# A minibinder against a Kutzneria CGNR zinc finger protein

The starting design was a helical minibinder of 75 residues that laid its second and third helices against a zinc finger CGNR domain-containing protein from Kutzneria.

Target sequence: MTTFALVGEPLAVDLANTVVRLRGRDVDLIADDEALTAWLDLHPNLGAVDGDELRELREAIREVFRSAVETRPASPDATMSINQAAHRCLATLSSTSDGPVVEWGGGALAVIGRSAVEVVAGASLRGCANHDCVLFFAHGDERRRFCDTKTCANRARQARHRERHAQA

Starting design: MSLEEEMERIIRKIMEELKPSFDEDDLKEIRRMAEIFLRRYLADNKSLSEFKEAVLRYARYYQRMKAEFEEEDNQ

The predicted pose of the binder on its target:
Amino acid sequence: MTTFALVGEPLAVDLANTVVRLRGRDVDLIADDEALTAWLDLHPNLGAVDGDELRELREAIREVFRSAVETRPASPDATMSINQAAHRCLATLSSTSDGPVVEWGGGALAVIGRSAVEVVAGASLRGCANHDCVLFFAHGDERRRFCDTKTCANRARQARHRERHAQA
Amino acid sequence: MSLEEEMERIIRKIMEELKPSFDEDDLKEIRRMAEIFLRRYLADNKSLSEFKEAVLRYARYYQRMKAEFEEEDNQ
């Protein structure tokens, strides 16, 4: 059973991964208010957000992330949606007893939009190479090609084995 | 007792309450997520009540999602 299997990626990537592929179907893990609240509990600093707006921004992010990993142009509408959200993000320096910190404002959608822009700019984003998987990841070794969920781990080992033999 | 130790105690109590409802693989997954909640709620200085509610809400969500996937497979 897979729910929020890839938690701990950048915020926009964690949001993108709330759509998963299970038994040949895409499943929205935050399709209703209870599910949304469960996901928002993992991001306690994010604040309140309208579920429909969040899911709409998620789909724009998923389109742009697919375009980035496939090295093709993104939908203009998806790009616009992300930019409009990110443009509302406010960065404010605050002084604390431990030195200066950045405070991110503008609301949950703005912070998420900014995260999506930063993920694309960082050039570490990858999609799982399993064609039955829709997950993204930005962390890990640069040669990582699979999300390493239980379902995909066996296919990652098989793909690497075939790759080495094909090149030998 | 530190806040972290209180949160770990809450996790253990919740996991004991969940045992009759879940198999070992499910309990492992719920525990994994509870540990993530712990680290994030400690970092943000969230209350024990907020932490406990987050873990319980996740367990209810997990149970519902598992049931929905099993019903879909039977159709």

All structures described here were generated by a model, and the effects on binding were predicted from them rather than measured.

On helix 2 of the binder, M33, I36 and F37 covered a nonpolar patch formed by target F4, V7 and L42, while the end of the helix reached target P44 and N45. Target D41 sat between the two helices, accepting a backbone hydrogen bond from binder Y41 and forming a salt bridge with binder R57. Along helix 3, binder Y58, Y61 and Y62 gathered around the target's N-terminal residues, and binder R64 paired with target D32 and E34. The far end of that helix lay beside target L22, R23 and R25.

## The ends of the contact helices

The first candidate carried D to A at position 44, at the end of binder helix 2. Binding to the target was predicted to improve. The aspartate had made a hydrogen bond to target N45, whereas the alanine rested against the ring of target P44. An exposed hydrogen bond often earns little because water competes for it, and alanine suits a helix better than aspartate, so either effect may have contributed. The replacement was kept, and this candidate became the parent sequence, meaning the best design so far and the basis for the next comparison.

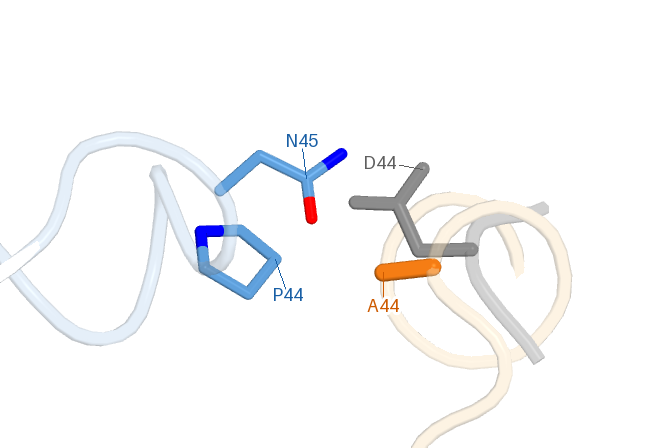
D to A at binder position 44, with the old side chain in gray, the new one in orange, and target P44 and N45 in blue. The close-ups each come from a single predicted structure, whose polar contacts are dashed; the text goes by what most predictions agree on, which may be fewer bonds.

A candidate with E to I at position 72, near the end of binder helix 3, was assessed against the parent sequence, and its predicted binding was judged better. The glutamate had formed a salt bridge with target R25 in the starting model, but in the parent it only grazed target L22. Isoleucine settled against target L22, R23 and R25. Arginine has a hydrocarbon stem beneath its charged tip, so this basic-looking patch probably offered a useful nonpolar surface. Elsewhere, binder M65 gained contact with target T3, binder F69 met target L29, and binder Q75 formed a hydrogen bond to target R25. I72 joined A44 in the parent sequence.

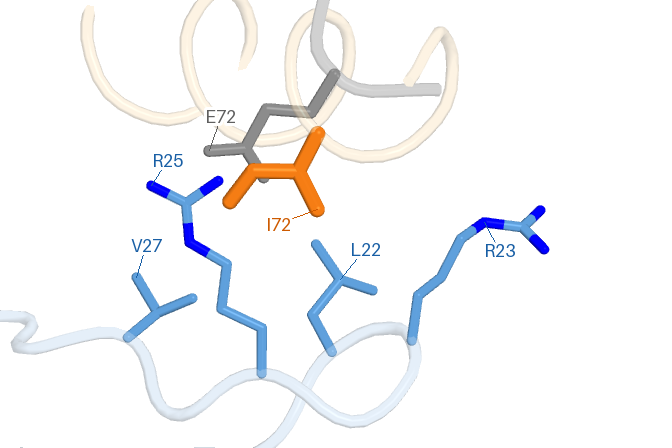
E to I at binder position 72, shown with target L22, R23, R25 and V27.

Versus this parent sequence, the candidate with R to K at position 40 was predicted to be an about equally good binder. Lysine, also long and positively charged, kept the hydrogen bond from helix 2 to the backbone of target L42 and leaned on that residue as well. Binder A44 lost its contact with target P44 at no evident net cost, which suggests that the earlier gain at position 44 did not rest on that contact alone. The parent kept R40.

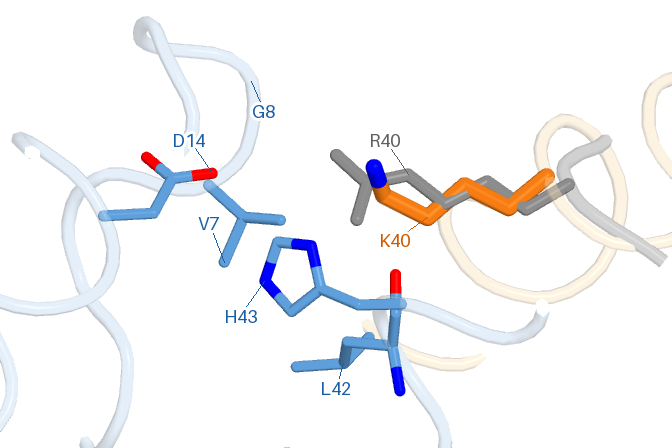
R to K at binder position 40, shown with target V7, G8, D14, L42 and H43.

## Along helix 3

Given R to V at position 60, the candidate was expected to roughly equal the parent sequence in binding the target. The arginine had only brushed target E34, and the valine made no lasting contact. Although an opposite charge lay nearby, this arginine apparently contributed little to the interface. The replacement was not carried forward.

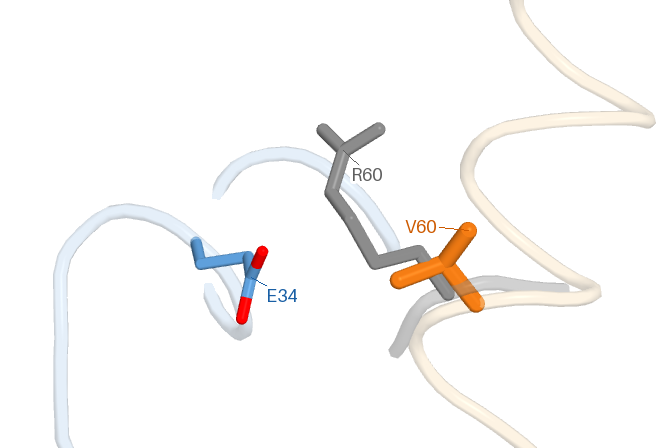
R to V at binder position 60, shown with target E34.

With M to A at position 65, predicted binding was impaired. The methionine had lain against target T3, while the short alanine scarcely reached target M1 and T3. New contacts between binder R40 and target P44, and between binder I72 and target V27, did not make up the difference. Removing most of the side chain probably left a poorly filled space where helix 3 met the target's N-terminus. M65 stayed.

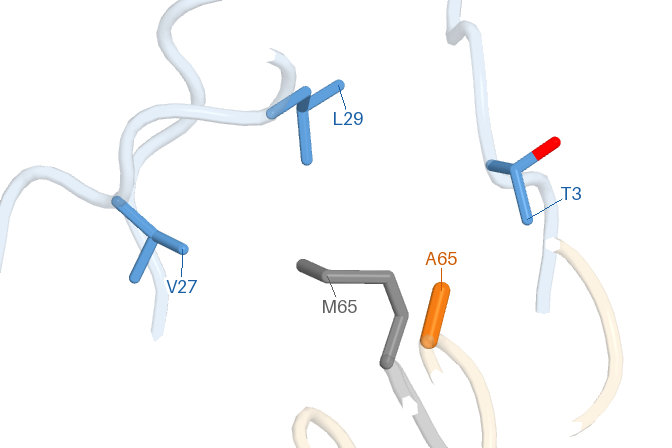
M to A at binder position 65, shown with target T3, V27 and L29.

When D to G at position 73 was compared with the parent sequence, its computed binding was judged about equivalent. The aspartate had rested on target R23 and formed a salt bridge with it, and glycine retained only a glancing contact. An ion pair at the rim of an interface, near a helix end that can fray, may be worth little once its partners have given up some of their water. The parent kept D73.

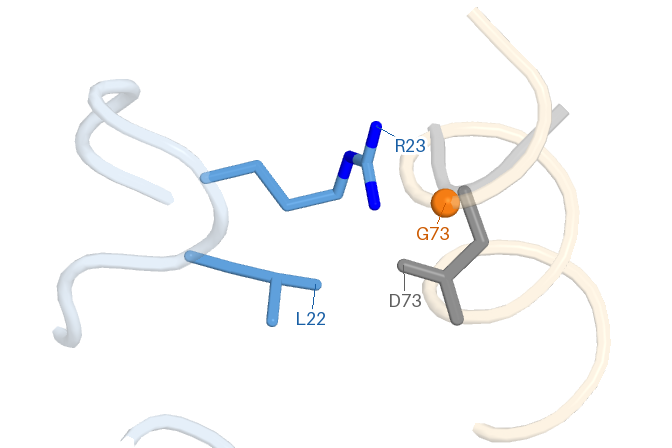
D to G at binder position 73, shown with target L22 and R23.

The candidate with R to K at position 64 was modelled as probably no stronger or weaker a binder than the parent sequence. Lysine reproduced the arginine's salt bridges with target D32 and E34, so this acidic patch appeared to accept either basic side chain. R64 remained in place.

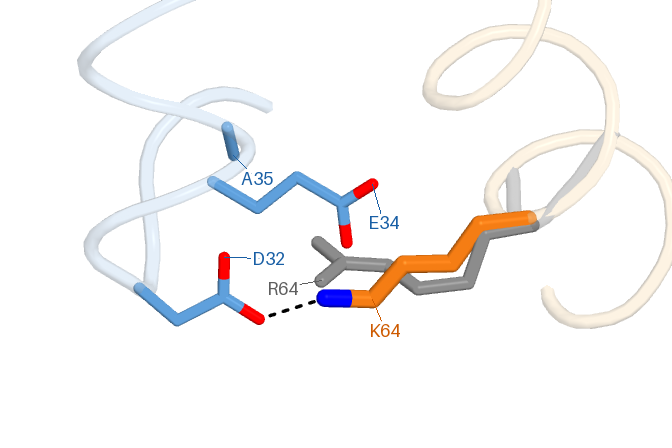
R to K at binder position 64, shown with target D32, E34 and A35.

## The middle of helix 2

Given F to N at position 37, the candidate was expected to fall far short of the parent sequence in binding the target. The phenyl ring had covered target D41 and L42, which the smaller, polar asparagine hardly reached. The disturbance also spread. Binder M33 and Y58 both came away from target F4, and Y58 lost its hydrogen bond to target T3.

Some contacts appeared in exchange: binder R32 made a hydrogen bond to the backbone of target V7, binder R40 met target P44, and binder R57 met target A38. The large predicted loss despite these suggests that the ring both sheltered nonpolar surface and helped seat the two helices on the target. F37 was retained.

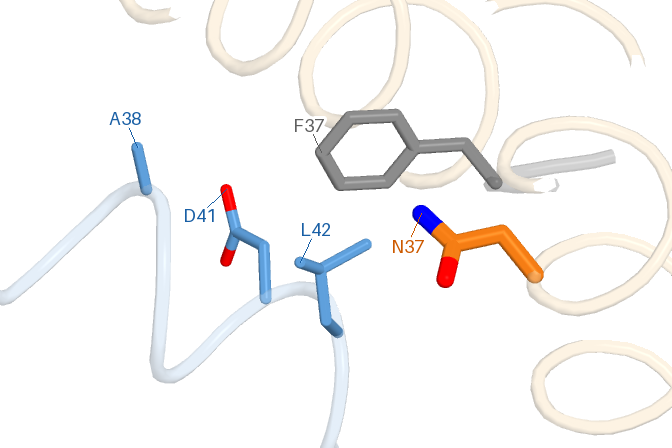
F to N at binder position 37, shown with target A38, D41 and L42.

## Helix 3 beside the target's strands and loops

Under I to M at position 72, predicted binding was preserved. Like isoleucine, methionine lay against target L22 and R25, though it reached target V27 in place of R23. The patch seemed to accommodate a flexible nonpolar chain as readily as a branched one. The parent sequence was unchanged.

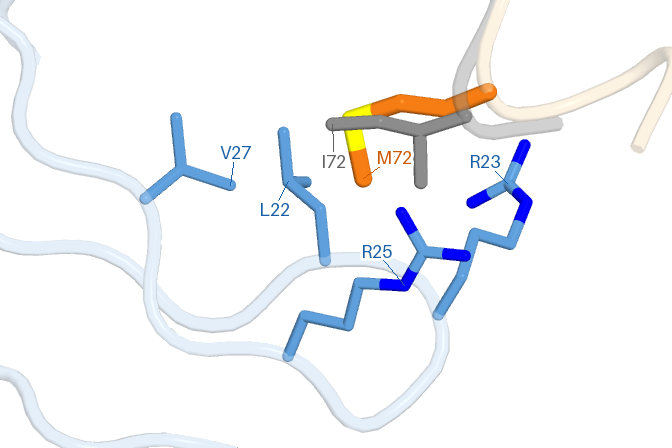
I to M at binder position 72, shown with target L22, R23, R25 and V27.

The candidate with I to L at position 72 was weighed against the parent sequence, and its modelled binding came out about the same. Leucine held on to target L22 but not to R23 or R25, and binder M65 lost its contact with target T3. Isoleucine, methionine and leucine all placed a nonpolar group against target L22, which makes that shared feature a likelier reason for the gain over glutamate than contact with the arginine stems. I72 was kept.

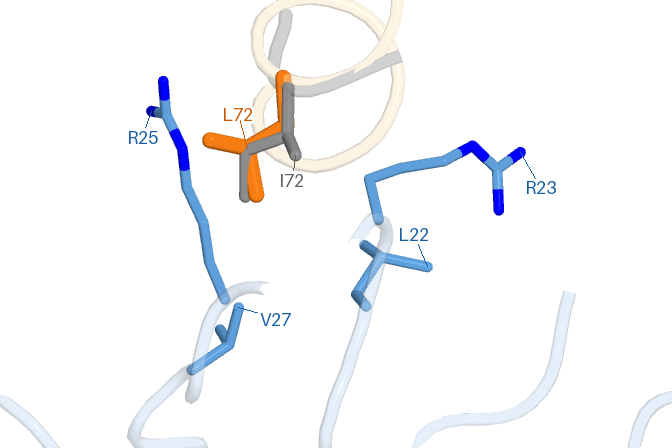
I to L at binder position 72, shown with target L22, R23, R25 and V27.

Versus the parent sequence, the candidate with R to H at position 64 was predicted to be a comparable binder. The salt bridges to target D32 and E34 disappeared, and the shorter, mostly neutral histidine found no stable partner. The lysine result alone could have been read as a need for positive charge here, but histidine suggested that these ion pairs brought little net benefit. The parent again kept R64.

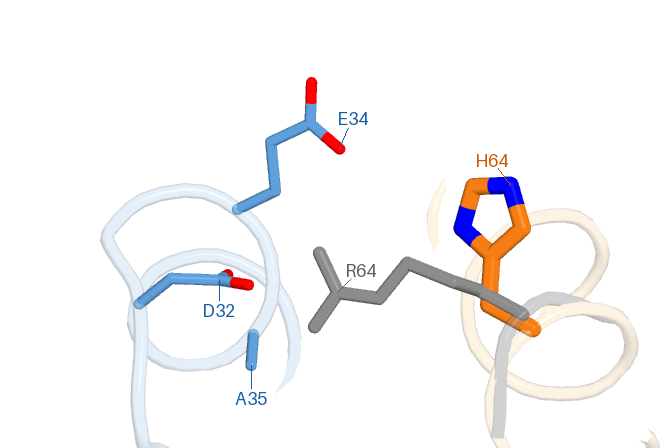
R to H at binder position 64, shown with target D32, E34 and A35.

With M to I at position 65, the candidate was expected to match the parent sequence in binding. Isoleucine took over the methionine's contact with target T3. Together with the alanine result, this pointed to a need for nonpolar bulk, with some freedom of shape. The T3 contact alone did not explain the pattern, since the candidate with leucine at position 72 had lost it without penalty. M65 was retained.

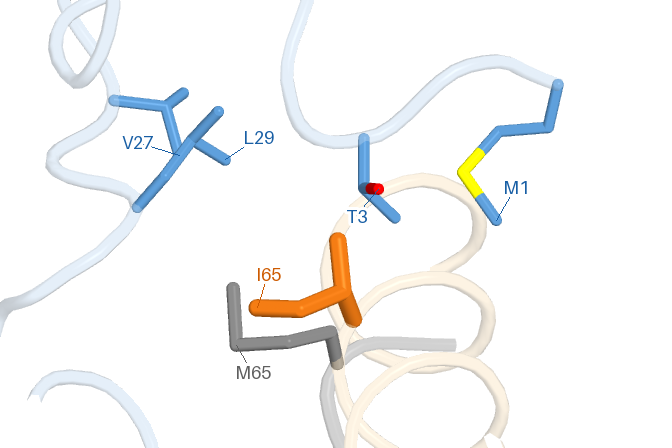
M to I at binder position 65, shown with target M1, T3, V27 and L29.

## Charged positions on helices 2 and 3

Under R to F at position 32, on binder helix 2, predicted binding was severely impaired. The arginine had made a hydrogen bond to the backbone of target F4 in the starting model, but in the parent sequence it only skimmed target T2 and F4. The candidate was modelled in a different pose, with the phenylalanine against target D148, T151 and C152. The arginine's slight contacts did not explain so large a loss. An exposed aromatic ring may have favored a competing placement, though the new pose could also simply reflect a poorly defined fit. The replacement was dropped.

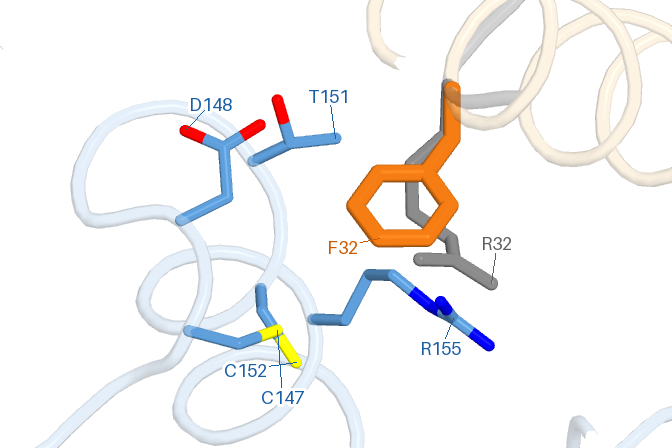
R to F at binder position 32, with the old binder laid onto the new pose beside target C147, D148, T151, C152 and R155.

A candidate with R to P at position 57 was set against the parent sequence, and its predicted binding was judged far worse. The arginine had lain along target T37 and formed a salt bridge with target D41, whereas proline made no persistent contact. Packing was also lost between binder Y41 and target D41, binder K46 and target P44, and binder M65 and target T3. Proline lacks the backbone amide hydrogen that a helix relies on, so it probably distorted helix 3. This candidate could not separate that effect from the loss of the arginine's own contacts. R57 stayed.

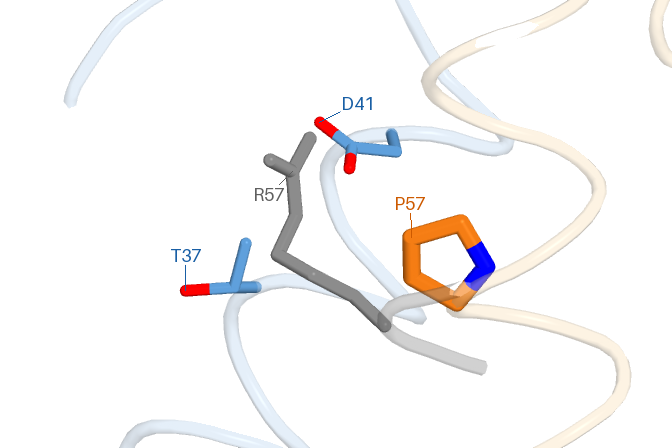
R to P at binder position 57, shown with target T37 and D41.

Relative to the parent sequence, the candidate with D to R at position 73 was predicted to bind about equally well. The salt bridge with target R23 was gone, and the new arginine lay against target L22 and R23 despite the like charge. With aspartate, glycine and arginine all faring alike, this edge position appeared largely indifferent to size and charge. The replacement was not adopted.

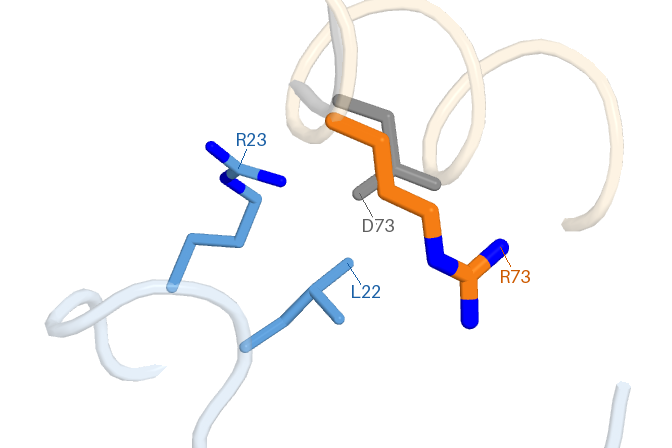
D to R at binder position 73, shown with target L22 and R23.

## The whole interface

The best design overall carried two replacements, D to A at position 44 and E to I at position 72. It was predicted to bind far better than the starting design, and its interface was modelled with confidence.

Final design: MSLEEEMERIIRKIMEELKPSFDEDDLKEIRRMAEIFLRRYLAANKSLSEFKEAVLRYARYYQRMKAEFEEIDNQ

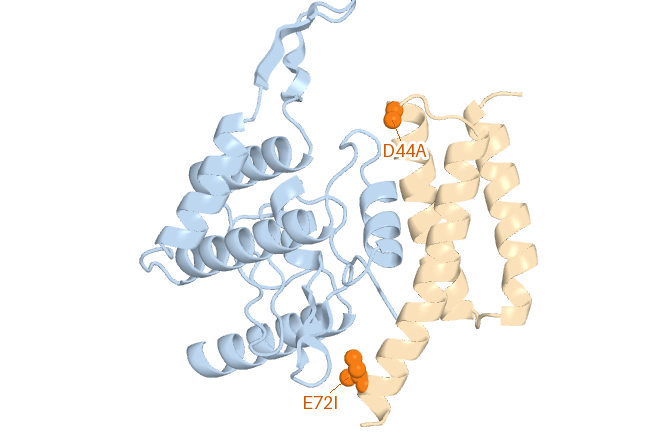
The final complex, with the target in pale blue, the binder in pale orange, and the side chains that differ from the start as orange spheres.

The predictions favored a binder that covered the target's nonpolar surface with two intact helices. Among the binder positions tested, the clearest preferences were for the large hydrophobic ring of F37 over target D41 and L42, and for a bulky nonpolar residue such as M or I at position 65. Binder M33, I36, Y41, Y58, Y61, Y62 and F69 also lined the modelled interface, but their importance was not tested. At the helix ends, the predictions preferred alanine to aspartate at binder position 44, and I, M or L to glutamate at position 72, against target L22.

Peripheral charges mattered less, as binder position 40 accepted R or K, and positions 60, 64 and 73 each gave up their charge with little predicted effect. The predictions favored keeping the binder's arginines at positions 32 and 57, although each was compared with only one drastic alternative. They argued against a small polar residue at position 37, trimming position 65 to alanine, phenylalanine at position 32, and proline within helix 3 at position 57.